# Nanobody substitutions against a DUF1573 domain

The target is a DUF1573 domain-containing protein from Bacteroidota.

Target sequence: MKKILFIALSLTVLFACDNKQKEGHKDENELAEELRPTADKFPVMKFDRSVVDFGKITEGDTVFHTFKFTNTGNIPLVLSAVNASCGCTTPEWTNEPVEPGKSGYIKVKFNSKYKEGKLQKTVTAYANTLPPDNTVSFKVEVLKKPVQ

Starting nanobody, numbered sequentially rather than by an antibody scheme: QVQLVESGGGSVQAGGSLRLSCVASGDLSGDVIFGWFRQAPGKEREGVAALFRADGSTYYADSVKGRFTVSLDNAKNTVYLQMNSLKPEDTALYYCAAYVIRRRGRYNSDVPKYWGQGTQVTVSA

Folding the sequences together gives this model.
């Protein structure tokens, strides 16, 4: 048995591995900083159609549409919020993470009551993208009912 | 209401570094996304970096990855942009932005967006 050689070698190796100075773990931290997913990778919210024209409708009509998007990036896409312009829409949207290559949706509802004329409305999704605001829109012309 | 004041811009030679600061004040209640944007003459404003206060996650434009770092001092409500290895192409007016997410229900939010007045960064060859 080589007691002296084994003891000295084992203590040196164990001390280096057990040291919480993070010298070897610093290499992991350095690699993590360079490979940090948020620094080098991001989701991409790609809409099938980002602008929709509803054409002409009659005041009082309610219009529904679903904007579909695909995450064409390489990390999960997370919607944090959705806002519609003027507050006259009630968006409903995917609130689970959307994995790379998968799709999510944003539902919009437009109530034309008390509206008139050619309108363009925006819906903005706030996500872990750069920039964080992702905008889609629709156009609509609201006509008054004819007097009969 | 939220106010944003940028500072730290200036002139530097290519390869140099600058640190931009953005002091935020006012009603920052809710989830907040801080962003850095830039606009070169004759170009549209573009996103440079973003930081989500809720979880500290950060995102960068491809053109600045590995060179720029966004960070937040929560105690001072101050967002930083550390810009290293600067290039002439980084010359622009840099803006700080804050997206304040105020939830109105499960699916509805009001997200006012606030901008600073900008700070000029000029990088000479």
């Amino acid at each position: 048995m080589k007691k002296i050689l084994f003891i000295a070698l084992s203590l040196t190796v164990l001390f280096a591995c057990d040291n919480k100075q993070k010298e070897g773990h610093k290499d992991e931290n350095e690699l993590a900083e360079e490979l940090r997913p948020t620094a080098d990778k991001f989701p991409v919210m790609k809409f099938d159609r980002s602008v929709v024209d509803f054409g002409k409708i009659t005041e009082g009509d309610t219009v529904f549409h679903t904007f579909k998007f695909t995450n064409t990036g390489n990390i999960p896409l997370v919607l944090s919020a959705v806002n519609a312009s003027c507050g006259c829409t009630t968006p409903e949207w995917t609130n689970e993470p959307v994995e790379p290559g998968k799709s999510g949706y944003i539902k919009v509802k437009f109530n034309s009551k008390y509206k008139e004329g050619k309108l363009q409305k925006t819906v903005t999704a706030y996500a872990n993208t750069l920039p964080p605001d992702n905008t889609v829109s629709f156009k609509v012309e609201v006509l008054k009912k004819p007097v009969q | 209401q939220v106010q944003l004041v940028e500072s730290g811009g200036g002139s530097v030679q290519a390869g140099g570094s600058l640190r931009l600061s953005c002091v935020a004040s006012g009603d920052l209640s809710g989830d907040v996304i801080f962003g850095w944007f830039r606009q070169a003459p004759g170009k549209e404003r573009e996103g440079v970096a973003a930081l989500f206060r809720a979880d500290g996650s950060t995102y960068y434009a491809d053109s600045v990855k590995g060179r720029f770092t966004v960070s937040l001092d929560n105690a001072k409500n101050t967002v930083y942009l550390q810009m290293n290895s600067l290039k002439p192409e980084d010359t622009a007016l840099y803006y700080c932005a804050a997206y304040v997410i105020r939830r109105r229900g499960r699916y509805n939010s009001d997200v006012p967006k606030y901008w600073g007045q900008g700070t000029q960064v000029t990088v000479s060859a």

Every structure and outcome here is a computed prediction, not a laboratory measurement.

## CDR3 and the target's strands and loops

Problem: Val111, in the binder's CDR3, packs on Tyr126 in a target strand. What does V111L do?

Solution: Computed binding goes down sharply, and no reliable pose emerges. Leucine is also hydrophobic but reaches farther, so it may crowd the tyrosine.

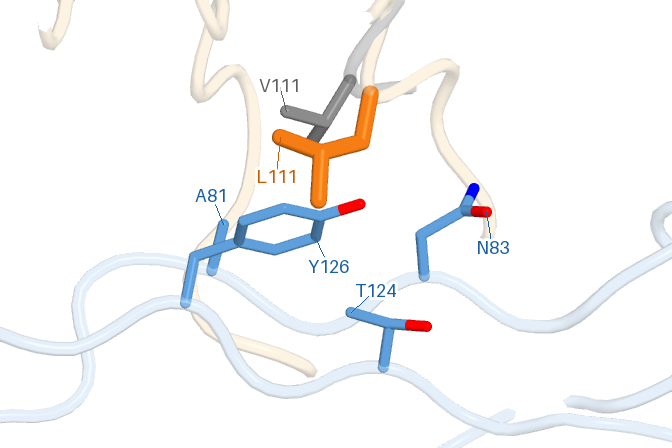
V111L is overlaid on the earlier pose near target Asn83 and Tyr126, with the old side chain gray, the new one orange and target residues blue. These views use one predicted model apiece and draw its polar contacts as dashes; some don't hold up in repeat predictions, and the text doesn't count them.

Problem: CDR3's Tyr107 packs on target Pro91, Glu92 and Trp93, and its backbone hydrogen-bonds to Trp93. How does Y107N fare?

Solution: The substitution is computed to be favorable. Asn107 keeps the Pro91 packing and the Trp93 bond, adds a bond from its backbone to Thr90, and hydrogen-bonds to Pro91's backbone. A small amide probably suits this loop's exposed polar groups better than a ring does. This design becomes the parent sequence.

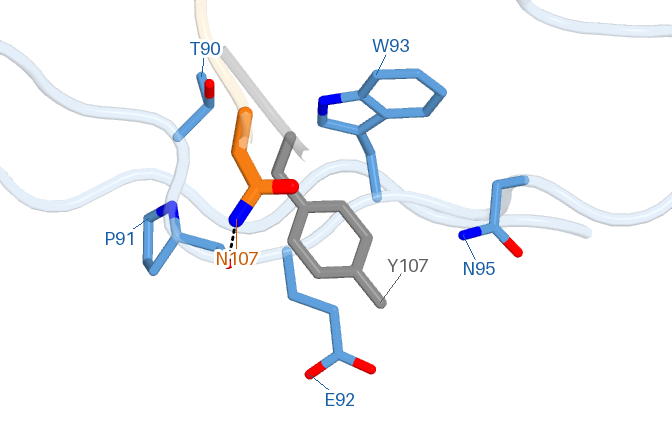
Y107N is shown beside target Thr90, Pro91, Glu92 and Trp93.

Problem: With Asn107 in place, binder Val111 still rests on target Tyr126. What does V111L do in this background?

Solution: It is again computed to be strongly unfavorable, and the binder cannot be placed with confidence. The apparent misfit is there with either residue at 107.

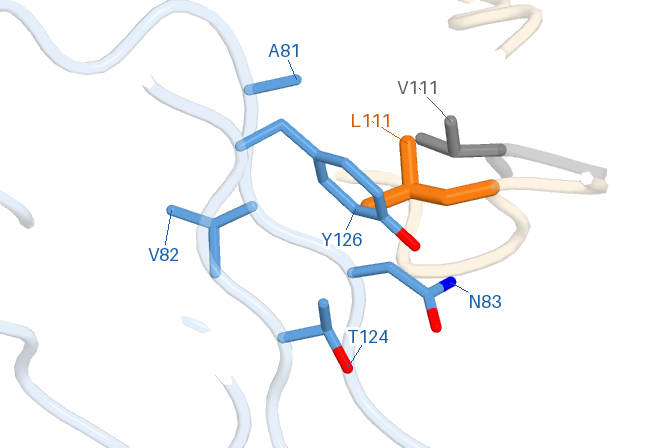
V111L is laid onto the earlier pose near target Val82, Asn83 and Tyr126.

## CDR1 and CDR2 along the Ala127–Pro132 loop

Problem: CDR2's Phe52 packs on target Ala127 and Asn128. What follows from F52L?

Solution: Computed binding falls steeply. Leu52 keeps Asn128 but loses Ala127, and new packing of binder Tyr59 and Lys65 on target Pro43 and Phe42, respectively, does not compensate. The flat ring may cover this loop better than a branched chain can.

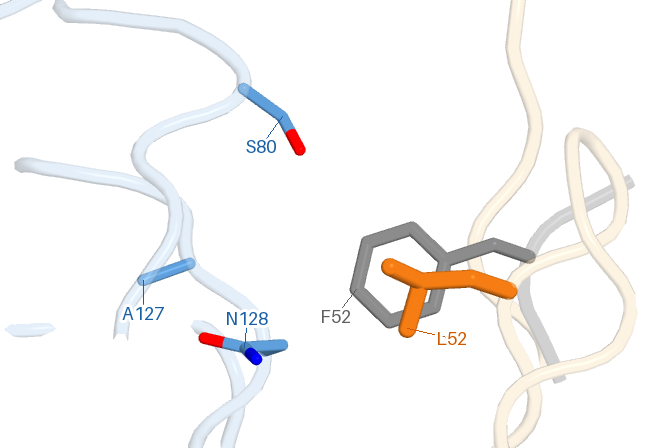
F52L is shown with target Ser80, Ala127 and Asn128.

Problem: Ile33, in CDR1, lies against target Pro132. How does I33V compare with the parent sequence?

Solution: It is computed to be very unfavorable, leaving the pose uncertain. Valine is only one carbon smaller, which suggests that isoleucine's reach matters against the proline ring.

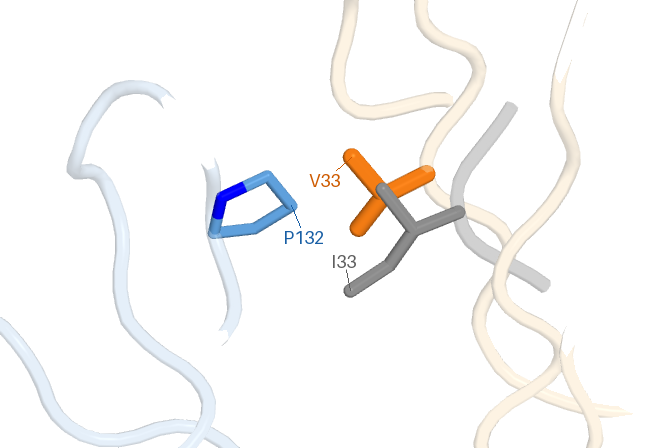
I33V is shown next to target Pro132.

Problem: What happens when F52R replaces the binder ring resting on target Ala127 and Asn128?

Solution: Computed binding goes far down, with no convincing arrangement of the complex. A flexible, charged arginine is probably a poor match for this uncharged patch.

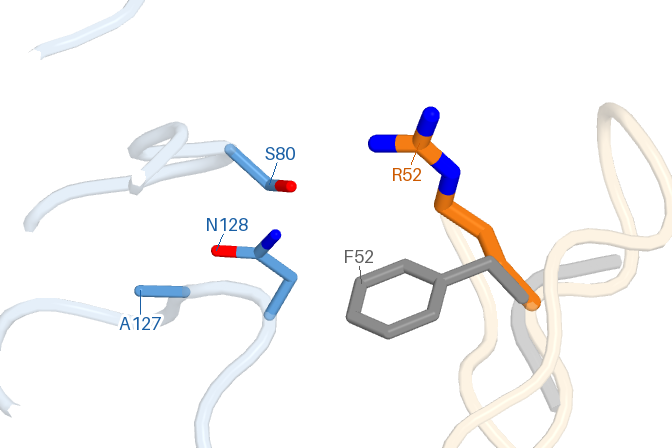
F52R is overlaid on the earlier pose near target Ala127 and Asn128.

## CDR3 around Asn83 and Tyr126

Problem: V111Y puts a ring where the binder's valine meets target Tyr126. What is the result?

Solution: The design is computed to be highly unfavorable and has no dependable pose. Aromatic rings can stack, but both tyrosine and leucine seem too large for this space.

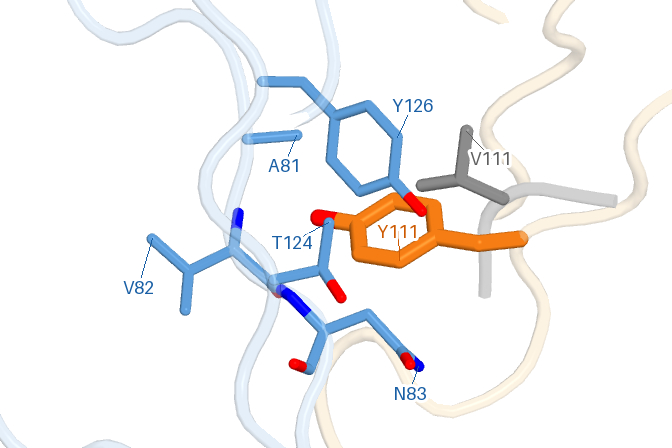
V111Y is placed on the earlier pose near target Ala81, Asn83 and Tyr126.

Problem: In the parent sequence, CDR3's Asn108 hydrogen-bonds to the backbone of target Ala84. What does N108A do?

Solution: Computed binding goes down. Ala108 packs on target Asn83 and bonds through its backbone to Val82 and Asn83, while binder Val111 also reaches Asn83. Binder Asp62 no longer sits near the like-charged target Asp40. However, binder Asn107 loses its bond to Trp93, and Ser109 its backbone pairing with Val82. The amide may help keep CDR3 aligned with the strand.

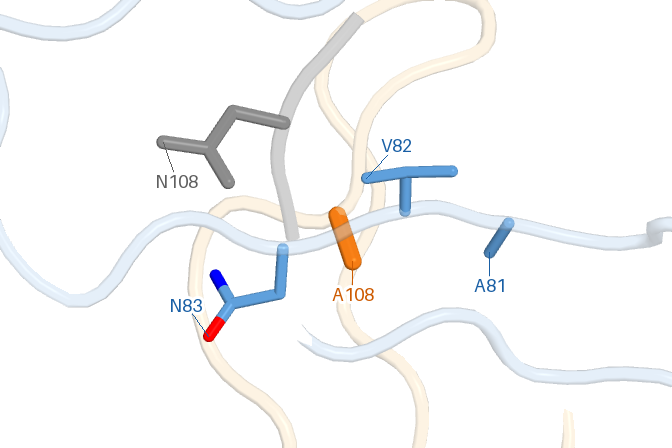
N108A is shown near target Val82 and Asn83, with the old binder laid onto the new pose.

Problem: CDR3's Asp110 only grazes target Asn83. How does D110S fare?

Solution: It is computed to be unfavorable. Ser110 makes no lasting target contact, and the backbone bonds from binder Asn107 to Trp93 and from Ser109 to Val82 and Asn83 disappear. Aspartate may therefore shape the binder's loop despite touching so little of the target.

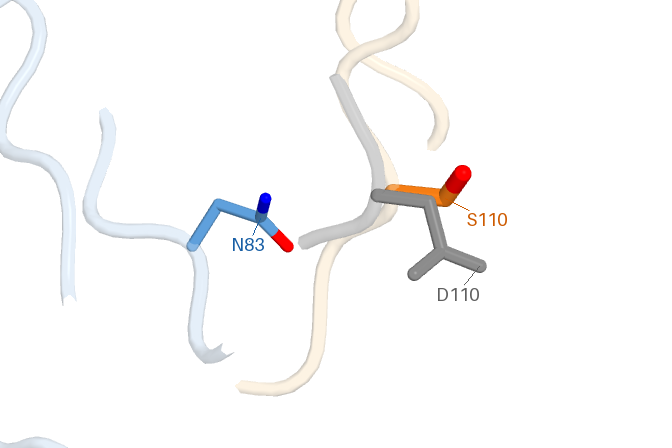
D110S is shown beside target Asn83, with the old binder superimposed on the new pose.

Problem: CDR3's Tyr99 packs on target Tyr126, Pro132 and Asp133, and hydrogen-bonds to Asp133. What is the effect of Y99F?

Solution: Computed binding drops heavily, and no trustworthy pose remains. Phenylalanine keeps the ring but lacks the hydroxyl, pointing to the Asp133 bond as a likely anchor.

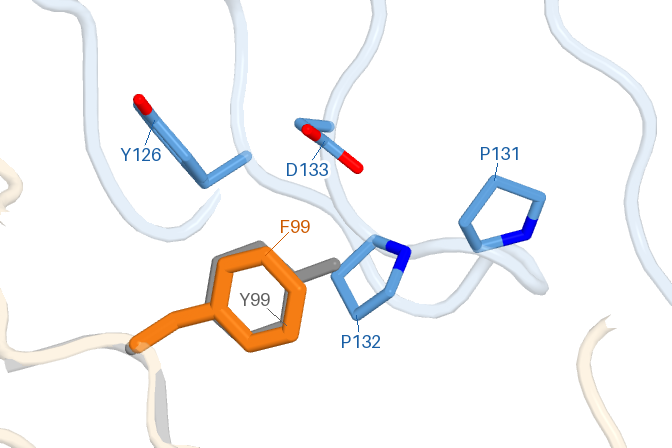
Y99F is overlaid on the earlier pose near target Tyr126, Pro132 and Asp133.

Problem: The backbone of CDR3's Ser109 hydrogen-bonds to target Asn83 and to the backbone of Val82. What comes of S109V?

Solution: The substitution is computed to be strongly unfavorable, with the binder's placement unresolved. Valine could make the same backbone bonds in principle, but its branched side chain may block the close approach they require.

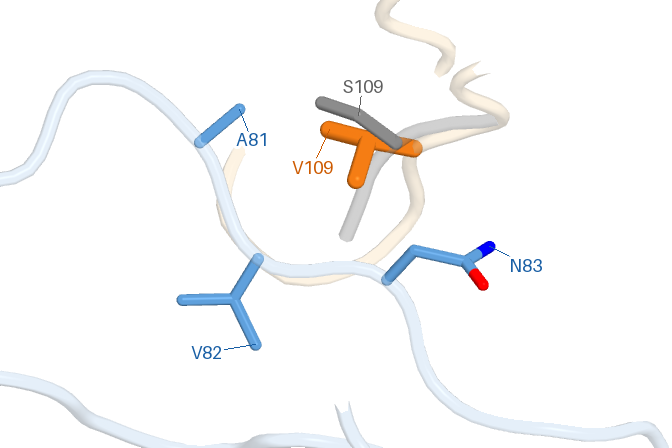
S109V is laid onto the earlier pose near target Ala81, Val82 and Asn83.

Problem: V111G removes the binder side chain that packs on target Tyr126. What happens?

Solution: Computed binding declines sharply, again without a credible pose. Glycine offers little to pack and may loosen the loop. Together with leucine and tyrosine, it suggests a narrow size preference centered on valine.

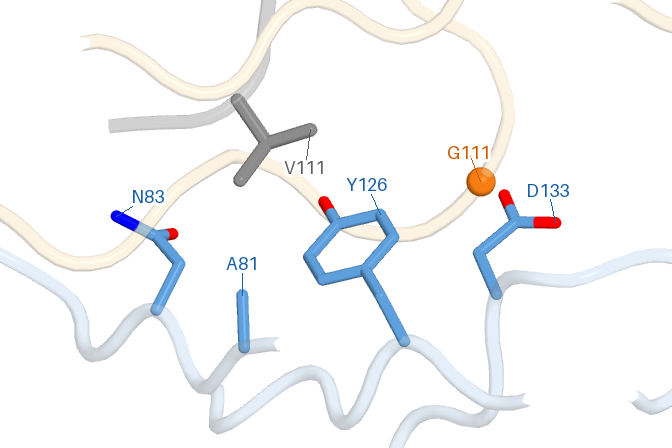
V111G is placed on the earlier pose near target Asn83, Tyr126 and Asp133.

## The target's Tyr126–Asp133 stretch

Problem: CDR2's Tyr59 packs on target Asn128. How does Y59D fare?

Solution: It is computed to be very unfavorable. The binder shifts, and Asp59 lies on target Leu130 instead. A short, charged side chain probably cannot replace the ring's broad packing surface.

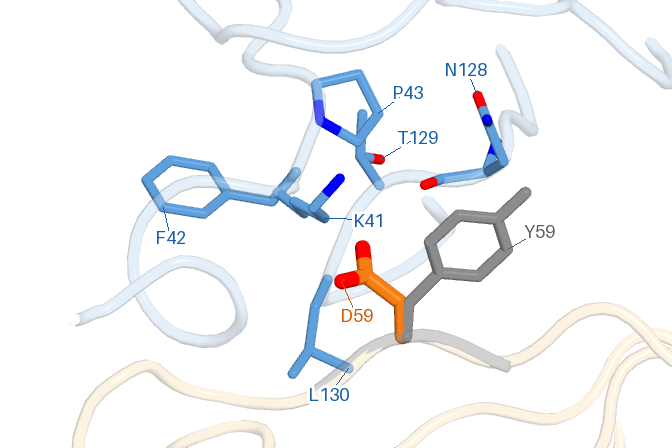
Y59D is shown near target Phe42, Asn128 and Leu130, with the old binder laid onto the new pose.

Problem: Binder Tyr99 packs among target Tyr126, Pro132 and Asp133 and hydrogen-bonds to the aspartate. What does Y99H do?

Solution: Computed binding goes down steeply, and the model finds no firm pose. Histidine can donate a hydrogen bond but is shorter. Given the phenylalanine result, this site seems to need both a ring and a donor at tyrosine's reach.

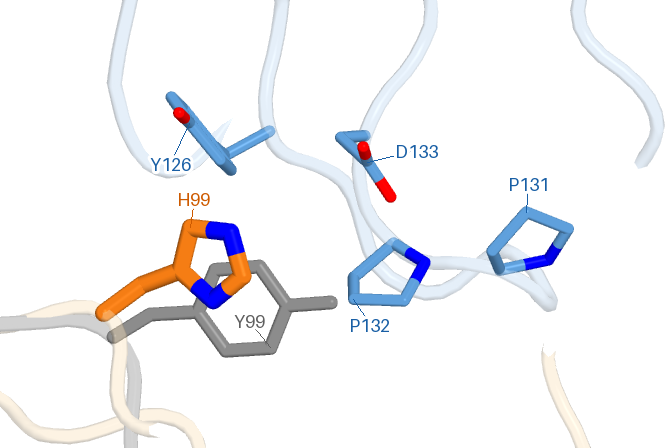
Y99H is shown with target Tyr126, Pro132 and Asp133.

Problem: F52W enlarges the binder ring on target Ala127 and Asn128. What is the outcome?

Solution: The design is computed to be highly unfavorable. Trp52 keeps that packing and adds target Ser80, but binder Asn107 loses its backbone bond to Trp93. The extra bulk may disturb how the binder sits. Neither leucine, arginine nor tryptophan appears to reproduce phenylalanine's fit.

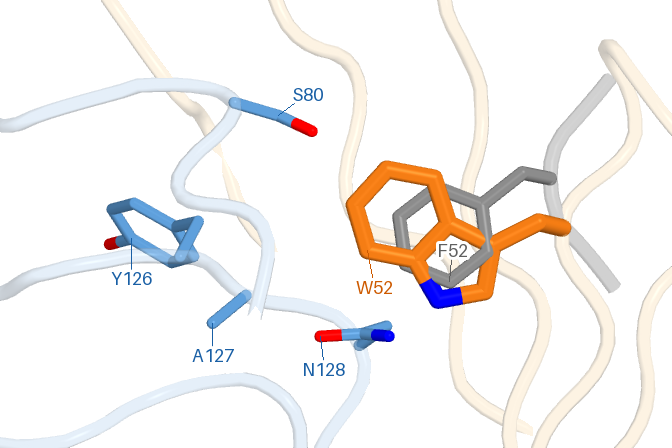
F52W is shown with target Ser80, Tyr126, Ala127 and Asn128.

Problem: CDR2's Ala50 makes only glancing contact with target Leu130. What follows from A50T?

Solution: Computed binding goes up. Thr50 packs on target Pro132, probably filling space that alanine leaves open. This design, which retains Asn107, becomes the parent sequence.

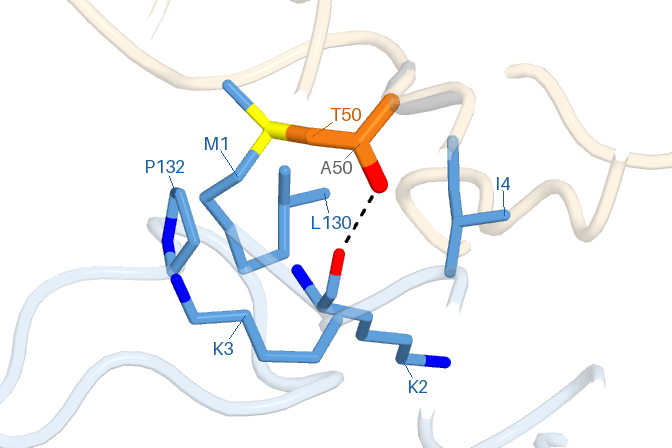
A50T is shown near target Leu130 and Pro132, with the old binder superimposed on the new pose.

Problem: Binder Ile33 now shares target Pro132 with Thr50. How does I33F fare?

Solution: It is computed to be strongly unfavorable. Phe33 touches target Ser80, Tyr126, Ala127 and Asn128 as well as Pro132, but the pose shifts and binder Phe52 loses Asn128. The ring seems to win its contacts at a neighbor's expense. With valine apparently too small, isoleucine looks closely matched to the site.

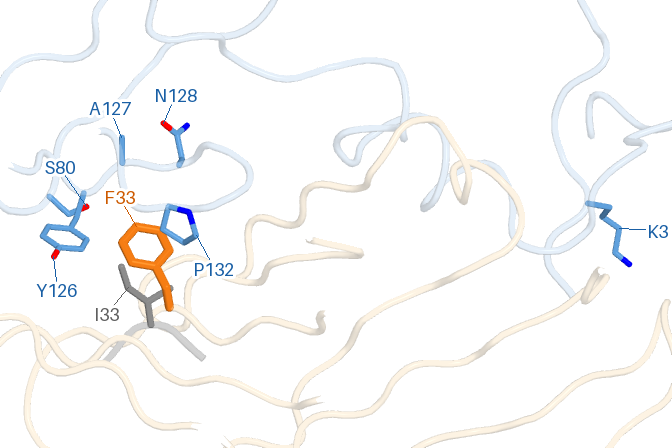
I33F is shown with target Ser80, Tyr126, Ala127, Asn128 and Pro132.

## What this target wants

The best design carries A50T/Y107N. It is computed to be much more favorable than the starting nanobody, although its interface is predicted with only moderate confidence.

Final sequence: QVQLVESGGGSVQAGGSLRLSCVASGDLSGDVIFGWFRQAPGKEREGVATLFRADGSTYYADSVKGRFTVSLDNAKNTVYLQMNSLKPEDTALYYCAAYVIRRRGRNNSDVPKYWGQGTQVTVSA

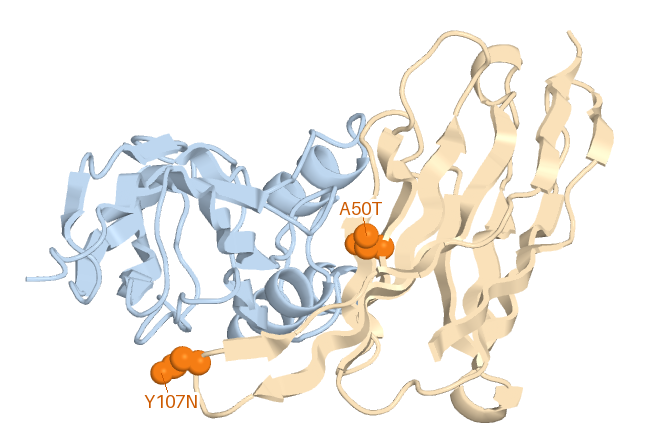
The final complex has the target in pale blue, the binder in pale orange and the side chains that differ from the start as orange spheres.

Along the target's Tyr126–Asp133 stretch, the predictions favor closely sized packing. Binder Ile33 and Thr50 meet Pro132, the rings of Phe52 and Tyr59 cover Asn128, and compact Val111 rests on Tyr126. Tyr99 supplies both a ring and a hydroxyl for Asp133.

Along the target's Val82–Asn83 strand and Thr90–Trp93 segment, they favor small polar residues and backbone hydrogen bonds. These are binder Asn107, Asn108 (which bonds to Thr90 in the final model) and Ser109, apparently supported by Asp110.

Other modelled contacts go untested by substitution. Binder Phe37 packs on Pro131, Ile101 packs on Ala81, Arg103 bonds to Ser80's backbone, and Lys113 forms a salt bridge with Asp133. Binder Asp62 also sits near the like-charged Asp40.

The predictions argue against resizing binder positions 33, 52 or 111, putting arginine at 52 or aspartate at 59, removing the hydroxyl at 99, adding branched bulk at 109, or trimming the polar side chains at 108 and 110. Added contacts appear to help only when the surrounding packing and hydrogen bonds survive.